# Varying a nanobody against a Clostridium DUF4440 protein

A phenylalanine sits in a loop of the DUF4440 domain-containing protein from Clostridium, with a second phenylalanine next door and acidic residues on either side. This protein is our target, and the binder is a nanobody. All structures and binding effects here are computed predictions, not laboratory measurements.

Target sequence: MLEKTILNLEKQLLDPVVRKTPEKLREFLSEDFIEFCSSGTIYRYNPNDTFFEENVSFKIMNFTCAELTEGYALATYKVDKIYEKENTIKSSIRSSIWKLIDSKWKMIFHQGTLIK

Starting nanobody: ELQLVESGGGLVQAGGSLTVSCAASGDLSNAEKAGWSRQAPGKERELVAEIKSSGTTNYADTVKGRFTISRDNAKNTLYLQMNSLKPEDTAMYYCAALKTLMGSSSTHWGQGTQVTVSG

Folding the sequences together gives this model.
Amino acid sequence: MLEKTILNLEKQLLDPVVRKTPEKLREFLSEDFIEFCSSGTIYRYNPNDTFFEENVSFKIMNFTCAELTEGYALATYKVDKIYEKENTIKSSIRSSIWKLIDSKWKMIFHQGTLIK
Amino acid sequence: ELQLVESGGGLVQAGGSLTVSCAASGDLSNAEKAGWSRQAPGKERELVAEIKSSGTTNYADTVKGRFTISRDNAKNTLYLQMNSLKPEDTAMYYCAALKTLMGSSSTHWGQGTQVTVSG
């Protein structure tokens, strides 16, 4: 089922092992991947980047996924980012666009909006 | 992984000027922000200057008007021009860059370059 497939990919992208490993990140992100960060910065994917942050974990909630057309999926969900050391949570709503490229789903776009 | 190497530190007389540089192994234009922090002996590291991907700059009050941060994207290099130096500016100066993906950030730090201002 497409929703379960995309949810699993989203979870893997938040896995510390994946985020530490450029080769693994390249399996999930398209070469032209762009993110509109909650800060307003536009991140354009560099395949040698890593994104590990200590003492944080993520909880995905309210996950939905719709196939917009063949080979394109829109995922929308809420994420709690848990700062383990401070016992605090920052929440956001997210959207991602996934494209089927060479028989593999790759994220082509991501945007997050902080919940105040 | 992004590596940052500072250079240009040294000994300078009070009132003098010095430029420190930070060479990056990867694309700095891709960072949400990049900047300079400093740490004097026995003190905590403090932000000195930062530049965002937009080009917007921010300075600590103690250096405002004396220090200028700039970035050369073609050379992947961050600069800090320090004018009117004071003995209080003596510190190890560290370059840093912040990159974010899916709401989680990495700060990449250099090893530092020593700036010593003699009175």

Numbering runs sequentially along each chain, without an antibody scheme. Changed residues always belong to the binder, whose binding loops are CDR1, CDR2 and CDR3.

## 1. Positions 30, 99, 102 and 104

Problem: The starting nanobody has no reliable placement on the target, so its contacts are unknown. Is changing Asn30 to Tyr in CDR1, with Lys99 to Leu, Met102 to Leu and Ser104 to Tyr in CDR3, likely to strengthen binding?

Solution: Yes, the predicted gain is large, and this becomes the running best. Tyr30 lies against target Tyr43 and Arg44, Leu99 meets target Phe51, and Leu102 nestles among target Leu13, Arg19, Met107 and His110. Tyr104 covers a target patch including Leu14, Phe51, Phe52 and Phe58. Burying nonpolar surface probably helps, though no single change can take the credit.

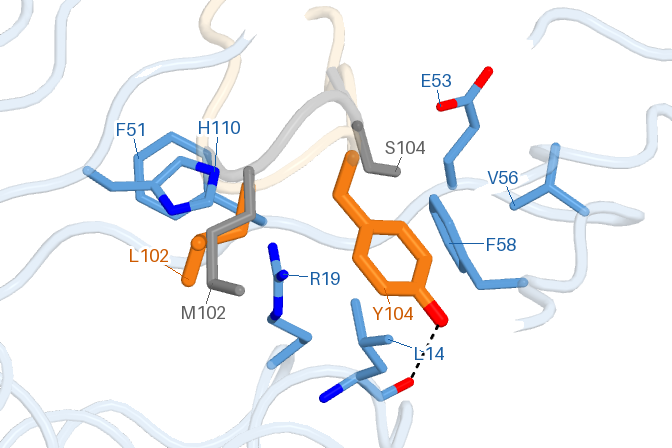
Met102 to Leu and Ser104 to Tyr, with old side chains gray, new ones orange and target residues, including Arg19, Phe51 and His110, blue. Here and below, any dashes link polar atoms that lie close in one sampled model; the discussion ignores those that don't recur across predictions.

## 2. Positions 30, 53, 102 and 106

Problem: Tyr30 hydrogen-bonds to target Arg44, Ser53 in CDR2 to target Thr41, and Ser106 to the target's Phe52 backbone, while Leu102 touches target Leu13. Do Tyr30 to His, Ser53 to Gly, Leu102 to Gln and Ser106 to Asp improve predicted affinity?

Solution: No, predicted affinity drops sharply, and no dependable complex forms. Losing a hydroxyl at 53 and putting a polar amide among nonpolar neighbours at 102 are plausible costs.

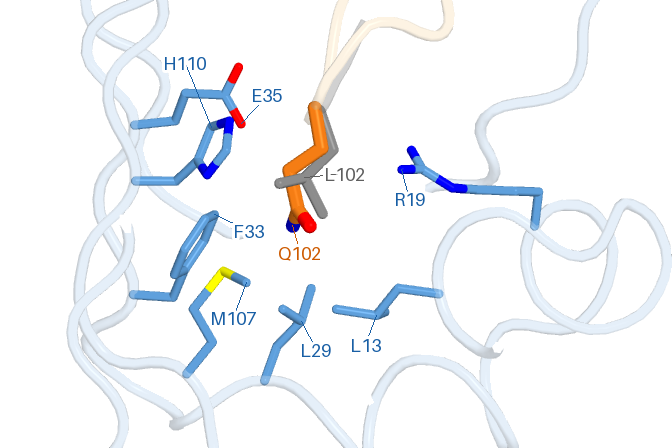
Leu102 to Gln, with target Leu13, Met107 and His110.

## 3. Position 104

Problem: Tyr104 hydrogen-bonds to the target's Leu14 backbone and rests on its phenylalanine patch. How does Tyr104 to Ile compare with the running best?

Solution: It is predicted to bind better and becomes the running best. Ile104 gives up the hydrogen bond but still touches target Arg19, Phe51, Phe52 and Phe58, and binder Leu101 now reaches target Leu29. The smaller side chain may let CDR3 settle more comfortably.

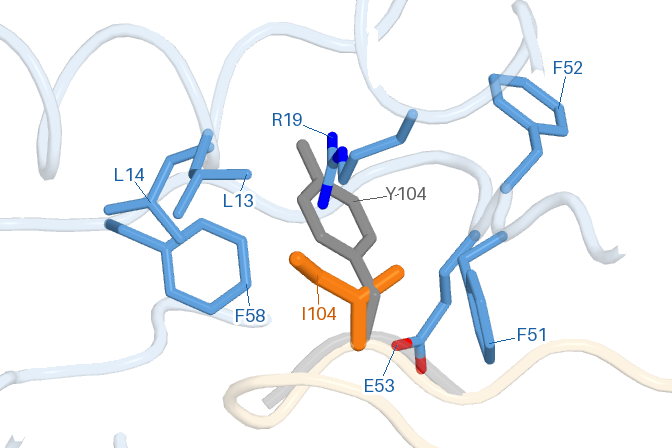
Tyr104 to Ile, with target Arg19, Phe51, Phe52 and Phe58.

## 4. Position 99

Problem: Leu99 leans on Asp49 and Phe51 in the target's loop. Is Leu99 to Ile beneficial, detrimental or neutral?

Solution: Strongly detrimental in the prediction, which no longer places the binder reliably. Isoleucine is just as greasy but branches nearer the backbone, so shape is the likely problem.

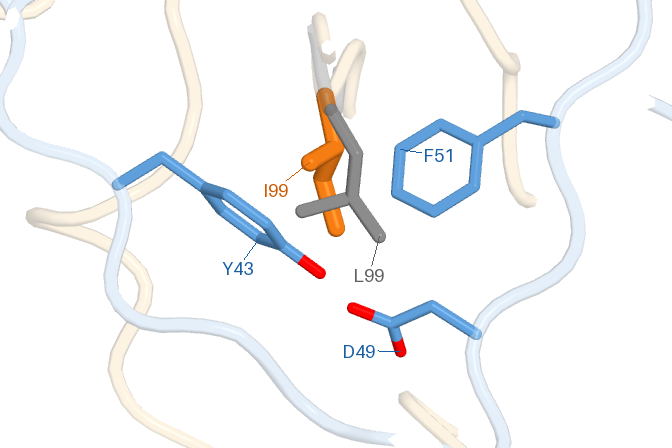
Leu99 to Ile, with target Tyr43, Asp49 and Phe51.

## 5. Positions 29, 31, 101 and 102

Problem: Ser29 and Ala31 graze target Ile42 and Thr41, respectively. Leu101 contacts target Leu29, Phe33, Tyr43 and Phe51, and Leu102 target Leu13, Met107 and His110. With Ser29 to Gly, Ala31 to Pro, Leu101 to Gly and Leu102 to Val, should we expect better or worse binding?

Solution: Much worse predicted binding, without a settled pose. Removing one leucine side chain and shortening another probably leaves nonpolar space unfilled, although the CDR1 changes may also contribute.

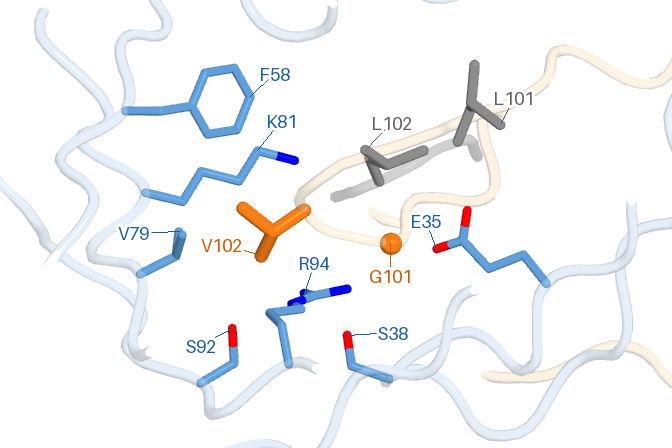
Leu101 to Gly and Leu102 to Val, with target Glu35, Phe58 and Arg94.

## 6. Position 102

Problem: Leu102 sits against target Leu13, Met107 and His110, and its backbone hydrogen-bonds to target Glu35. Is Leu102 to Met likely to strengthen binding?

Solution: No, it is predicted to be neutral, so leucine stays. Methionine keeps the same contacts, presumably because it is flexible, nonpolar and similar in size.

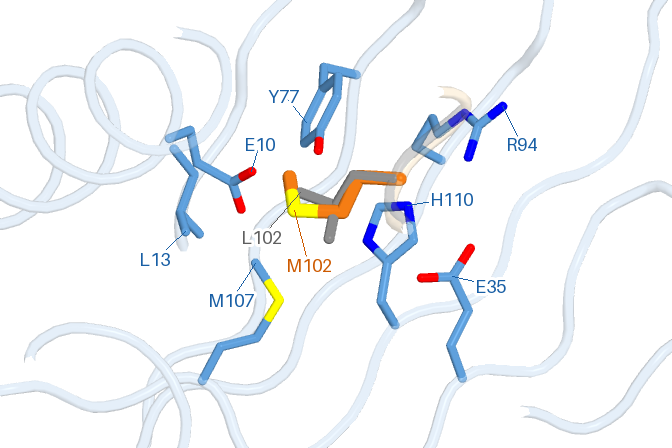
Leu102 to Met, with target Leu13, Glu35, Met107 and His110.

## 7. Position 32

Problem: Glu32 in CDR1 hydrogen-bonds to target Ser39 and touches target Thr41. Does Glu32 to Tyr improve predicted affinity?

Solution: No, predicted affinity falls steeply, and the placement becomes uncertain. A rigid aromatic ring probably cannot replace a carboxylate beside these small hydroxyl-bearing residues.

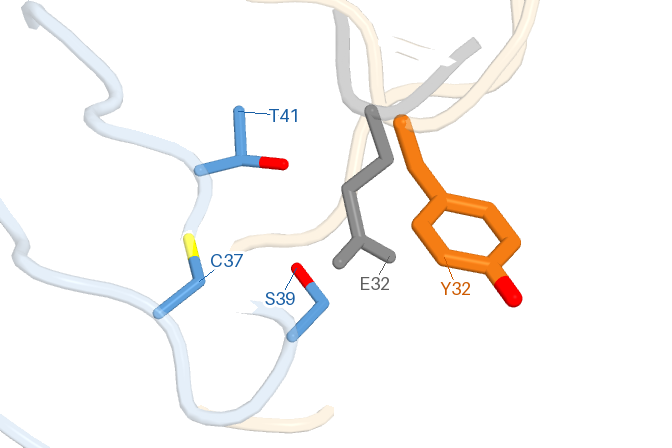
Glu32 to Tyr, with target Cys37, Ser39 and Thr41.

## 8. Position 100

Problem: Thr100 in CDR3 only brushes target Glu35, Cys37, Tyr43 and Phe51. How does Thr100 to Phe compare with the running best?

Solution: Its predicted binding falls far short, with no trustworthy pose. Light contact need not mean spare room, and the ring may simply not fit.

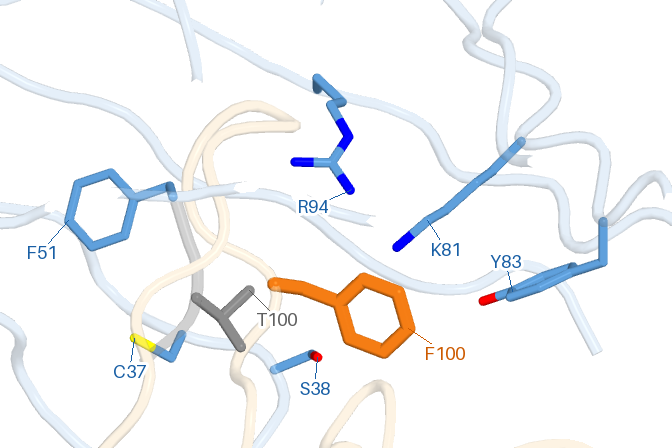
Thr100 to Phe, with target Cys37, Phe51 and Tyr83.

## 9. Position 99 again

Problem: Leu99 touches target Asp49 and the ring of target Phe51. Which label suits Leu99 to Tyr: beneficial, detrimental or neutral?

Solution: Detrimental, by a large predicted margin. Tyr99 keeps target Phe51 and trades target Asp49 for Tyr43. Those contacts alone do not explain the loss.

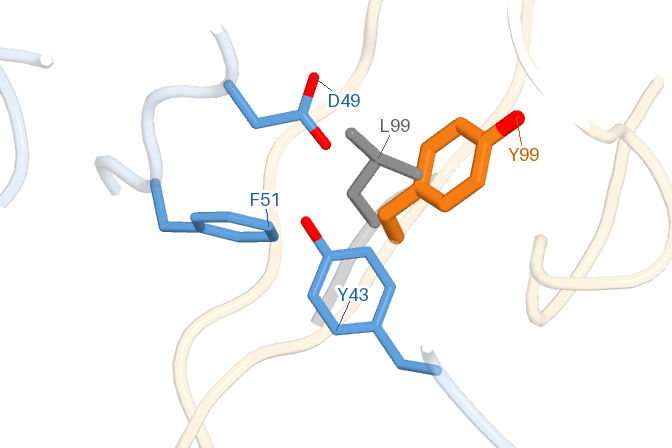
Leu99 to Tyr, with target Tyr43, Asp49 and Phe51.

## 10. Position 100 again

Problem: Thr100 skims the target's strand residues Glu35, Cys37 and Tyr43. Is Thr100 to Trp expected to bind better or worse than the running best?

Solution: Far worse in the prediction, and no clear pose emerges. Together with the phenylalanine result, this suggests too little room for a large ring.

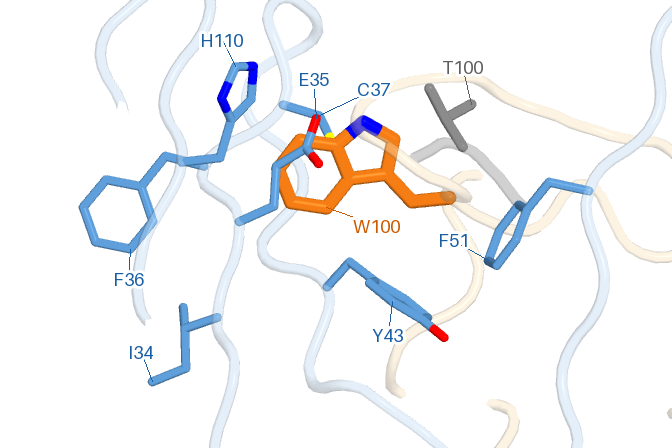
Thr100 to Trp laid onto the earlier design's pose, with target Glu35, Cys37, Tyr43 and Phe51.

## 11. Position 26

Problem: Gly26 in CDR1 makes glancing contact with target Asn46. Is Gly26 to Asp likely to strengthen binding?

Solution: No, it is predicted to weaken binding greatly and leave the pose unresolved. So faint a contact cannot explain that; perhaps CDR1 needs glycine's backbone freedom.

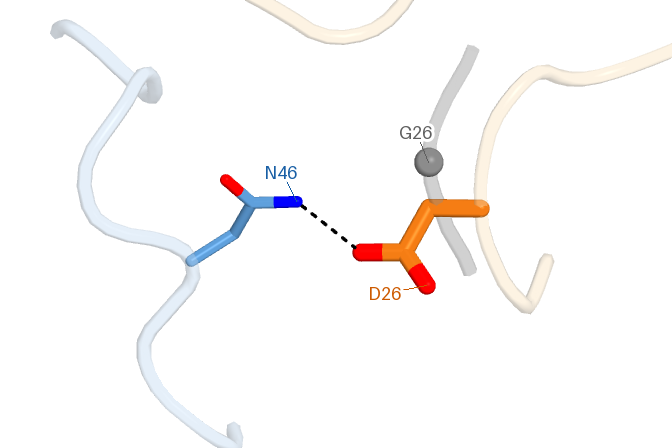
Gly26 to Asp, with target Asn46.

## 12. Positions 30, 102, 104 and 106

Problem: Tyr30 rests on target Tyr43 and Arg44, Leu102 on target Met107 and its neighbours, and Ile104 and Ser106 on the target's phenylalanine patch. Do Tyr30 to Asn, Leu102 to Met, Ile104 to Ser and Ser106 to Thr improve predicted affinity?

Solution: No, predicted affinity is about steady, and the changes are not kept. Met102 preserves leucine's contacts, and Thr106 keeps the hydrogen bond to the target's Phe52 backbone. Ser104 covers less of the patch but hydrogen-bonds to target Arg19, while Asn30 bonds to the target's Arg44 backbone. Polar gains may offset lost packing.

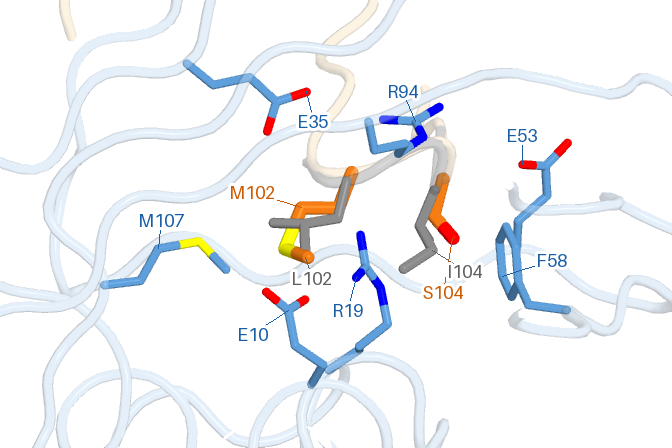
Leu102 to Met and Ile104 to Ser, with target Arg19, Glu35, Phe58 and Met107.

## 13. Positions 30, 102, 104 and 105

Problem: Tyr30, Leu102 and Ile104 hold those same contacts, and the Ser105 backbone hydrogen-bonds to target Glu53. How does a design with Tyr30 to Trp, Leu102 to Thr, Ile104 to Tyr and Ser105 to Asn compare?

Solution: Its predicted binding falls well short, without a convincing pose. Tyrosine already trails isoleucine at 104, and short, polar threonine probably suits 102 poorly, but the effects cannot be separated.

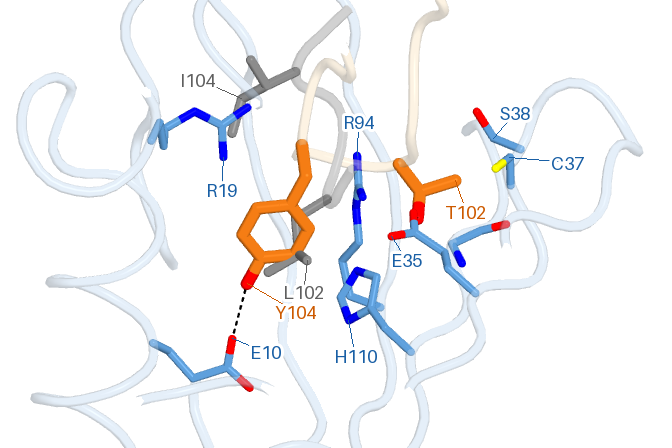
Leu102 to Thr and Ile104 to Tyr, with target Arg19, Glu35 and His110.

## 14. Positions 30, 53, 54 and 99

Problem: Tyr30 touches target Tyr43 and Arg44, Ser53 bonds to target Thr41, Ser54 has no regular partner, and Leu99 meets target Asp49 and Phe51. Are Tyr30 to Asn, Ser53 to Asn, Ser54 to Asp and Leu99 to Arg together beneficial, detrimental or neutral?

Solution: Detrimental to predicted binding. Arg99 forms a salt bridge with target Asp49, and Asn30 bonds to the target's Arg44 backbone, but Asn53 loses the hydrogen bond to target Thr41. That loss, or giving up leucine at 99, may outweigh the gains.

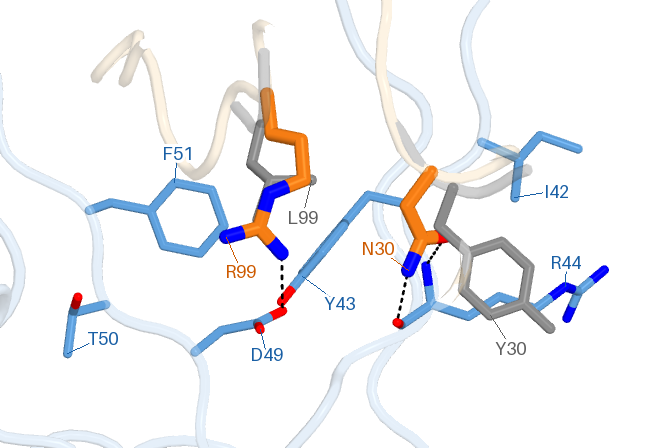
Tyr30 to Asn and Leu99 to Arg, with target Tyr43, Arg44, Asp49 and Phe51.

## 15. Position 30

Problem: Tyr30 lies along the target strand carrying Tyr43 and Arg44. Should Tyr30 to Asn alone give better or worse predicted binding?

Solution: Better; predicted binding improves, making this the running best. Asn30 retains both contacts and adds a hydrogen bond to the target's Arg44 backbone, while binder Glu32 gains packing against target Ser39. A compact amide seems well suited to the strand's backbone.

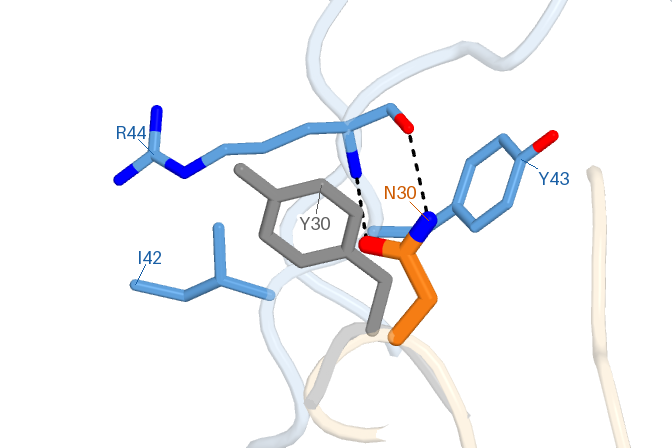
Tyr30 to Asn, with target Ile42, Tyr43 and Arg44.

## 16. Positions 53, 103, 104 and 106

Problem: Ser53 hydrogen-bonds to target Thr41, the Gly103 backbone to target Lys81, and Ser106 to the target's Phe52 backbone, while Ile104 covers the phenylalanine patch. Do Ser53 to Asn, Gly103 to Arg, Ile104 to Phe and Ser106 to Gly improve predicted affinity?

Solution: No, predicted affinity drops heavily, and the binder's position is unclear. Arginine may be repelled by target Lys81, and replacing both serines puts their hydrogen bonds at risk.

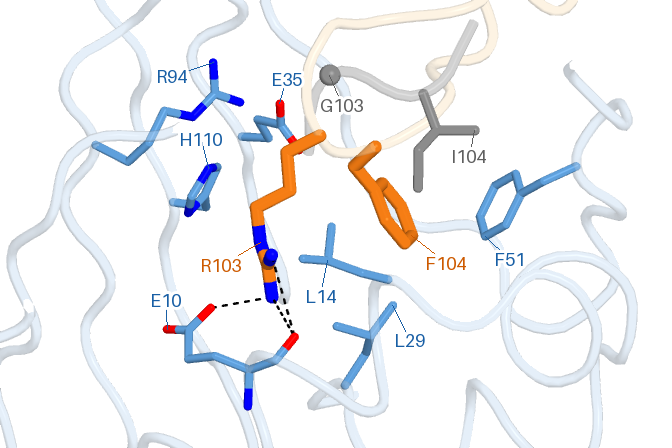
Gly103 to Arg and Ile104 to Phe, with target Leu14, Glu35, Phe51 and Arg94.

## 17. Positions 32, 101, 103 and 106

Problem: Glu32, Gly103 and Ser106 hydrogen-bond to target Ser39, Lys81 and Phe52, respectively. Leu101 sits among target Leu25, Leu29, Phe33, Tyr43 and Phe51. How does combining Glu32 to Leu, Leu101 to Phe, Gly103 to Glu and Ser106 to Trp compare with the running best?

Solution: Predicted binding is far weaker, with no reliable arrangement. Extra bulk may crowd CDR3, and leucine cannot make glutamate's side-chain hydrogen bond.

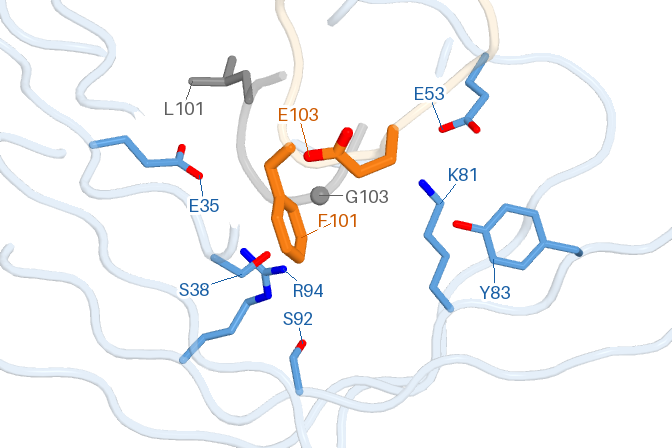
Leu101 to Phe and Gly103 to Glu laid onto the earlier design's pose, with target Glu35, Lys81 and Arg94.

## 18. Position 102 again

Problem: With Asn30 now in the binder, Leu102 still touches target Leu13, Met107 and His110. Is Leu102 to Met beneficial, detrimental or neutral here?

Solution: Neutral in the prediction, so leucine remains. Methionine again keeps those contacts and the backbone hydrogen bond to target Glu35, suggesting that either side chain fills the space.

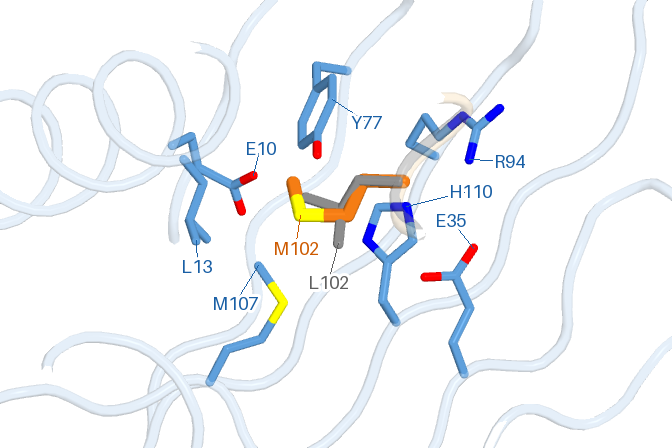
Leu102 to Met, with target Leu13, Glu35, Met107 and His110.

## What this target wants

The best overall is design 15, with a confidently modelled interface and far better predicted binding than the start. Its net changes are Lys99 to Leu, Met102 to Leu and Ser104 to Ile.

Final nanobody: ELQLVESGGGLVQAGGSLTVSCAASGDLSNAEKAGWSRQAPGKERELVAEIKSSGTTNYADTVKGRFTISRDNAKNTLYLQMNSLKPEDTAMYYCAALLTLLGISSTHWGQGTQVTVSG

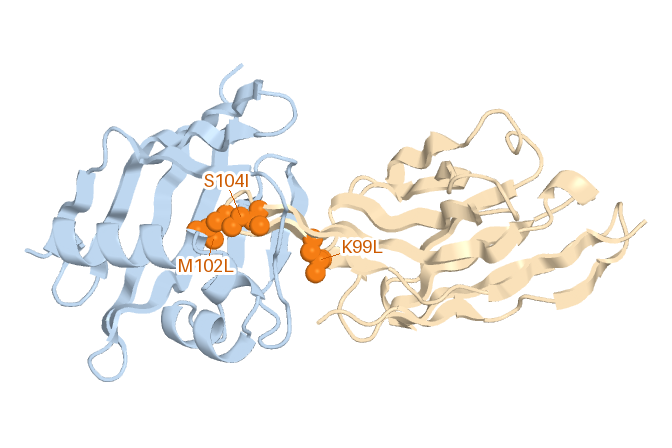
The final complex, with the target pale blue, the binder pale orange and side chains that differ from the start as orange spheres.

The predictions favor a CDR3 that lays medium-sized nonpolar side chains around target Phe51, which binder Leu99, Leu101 and Ile104 all touch. Position 99 prefers leucine to isoleucine or tyrosine, while 102 accepts leucine or methionine against target Leu13, Met107 and His110. At 104, isoleucine beats tyrosine, though serine is tolerated in one combination.

Around that core, they favor polar partners: Asn30 for the target's Arg44 backbone, Glu32 for target Ser39, Ser53 for target Thr41, and serine or perhaps threonine at 106 for the target's Phe52 backbone. Binder Gly103 and Ser105 add hydrogen bonds through their backbones.

They disfavor tyrosine at 32, large rings at 100 and aspartate at 26. Replacing binder Ser53, Leu101 or Gly103, or making 102 shorter or polar, also looks risky, although that evidence comes only from combined changes.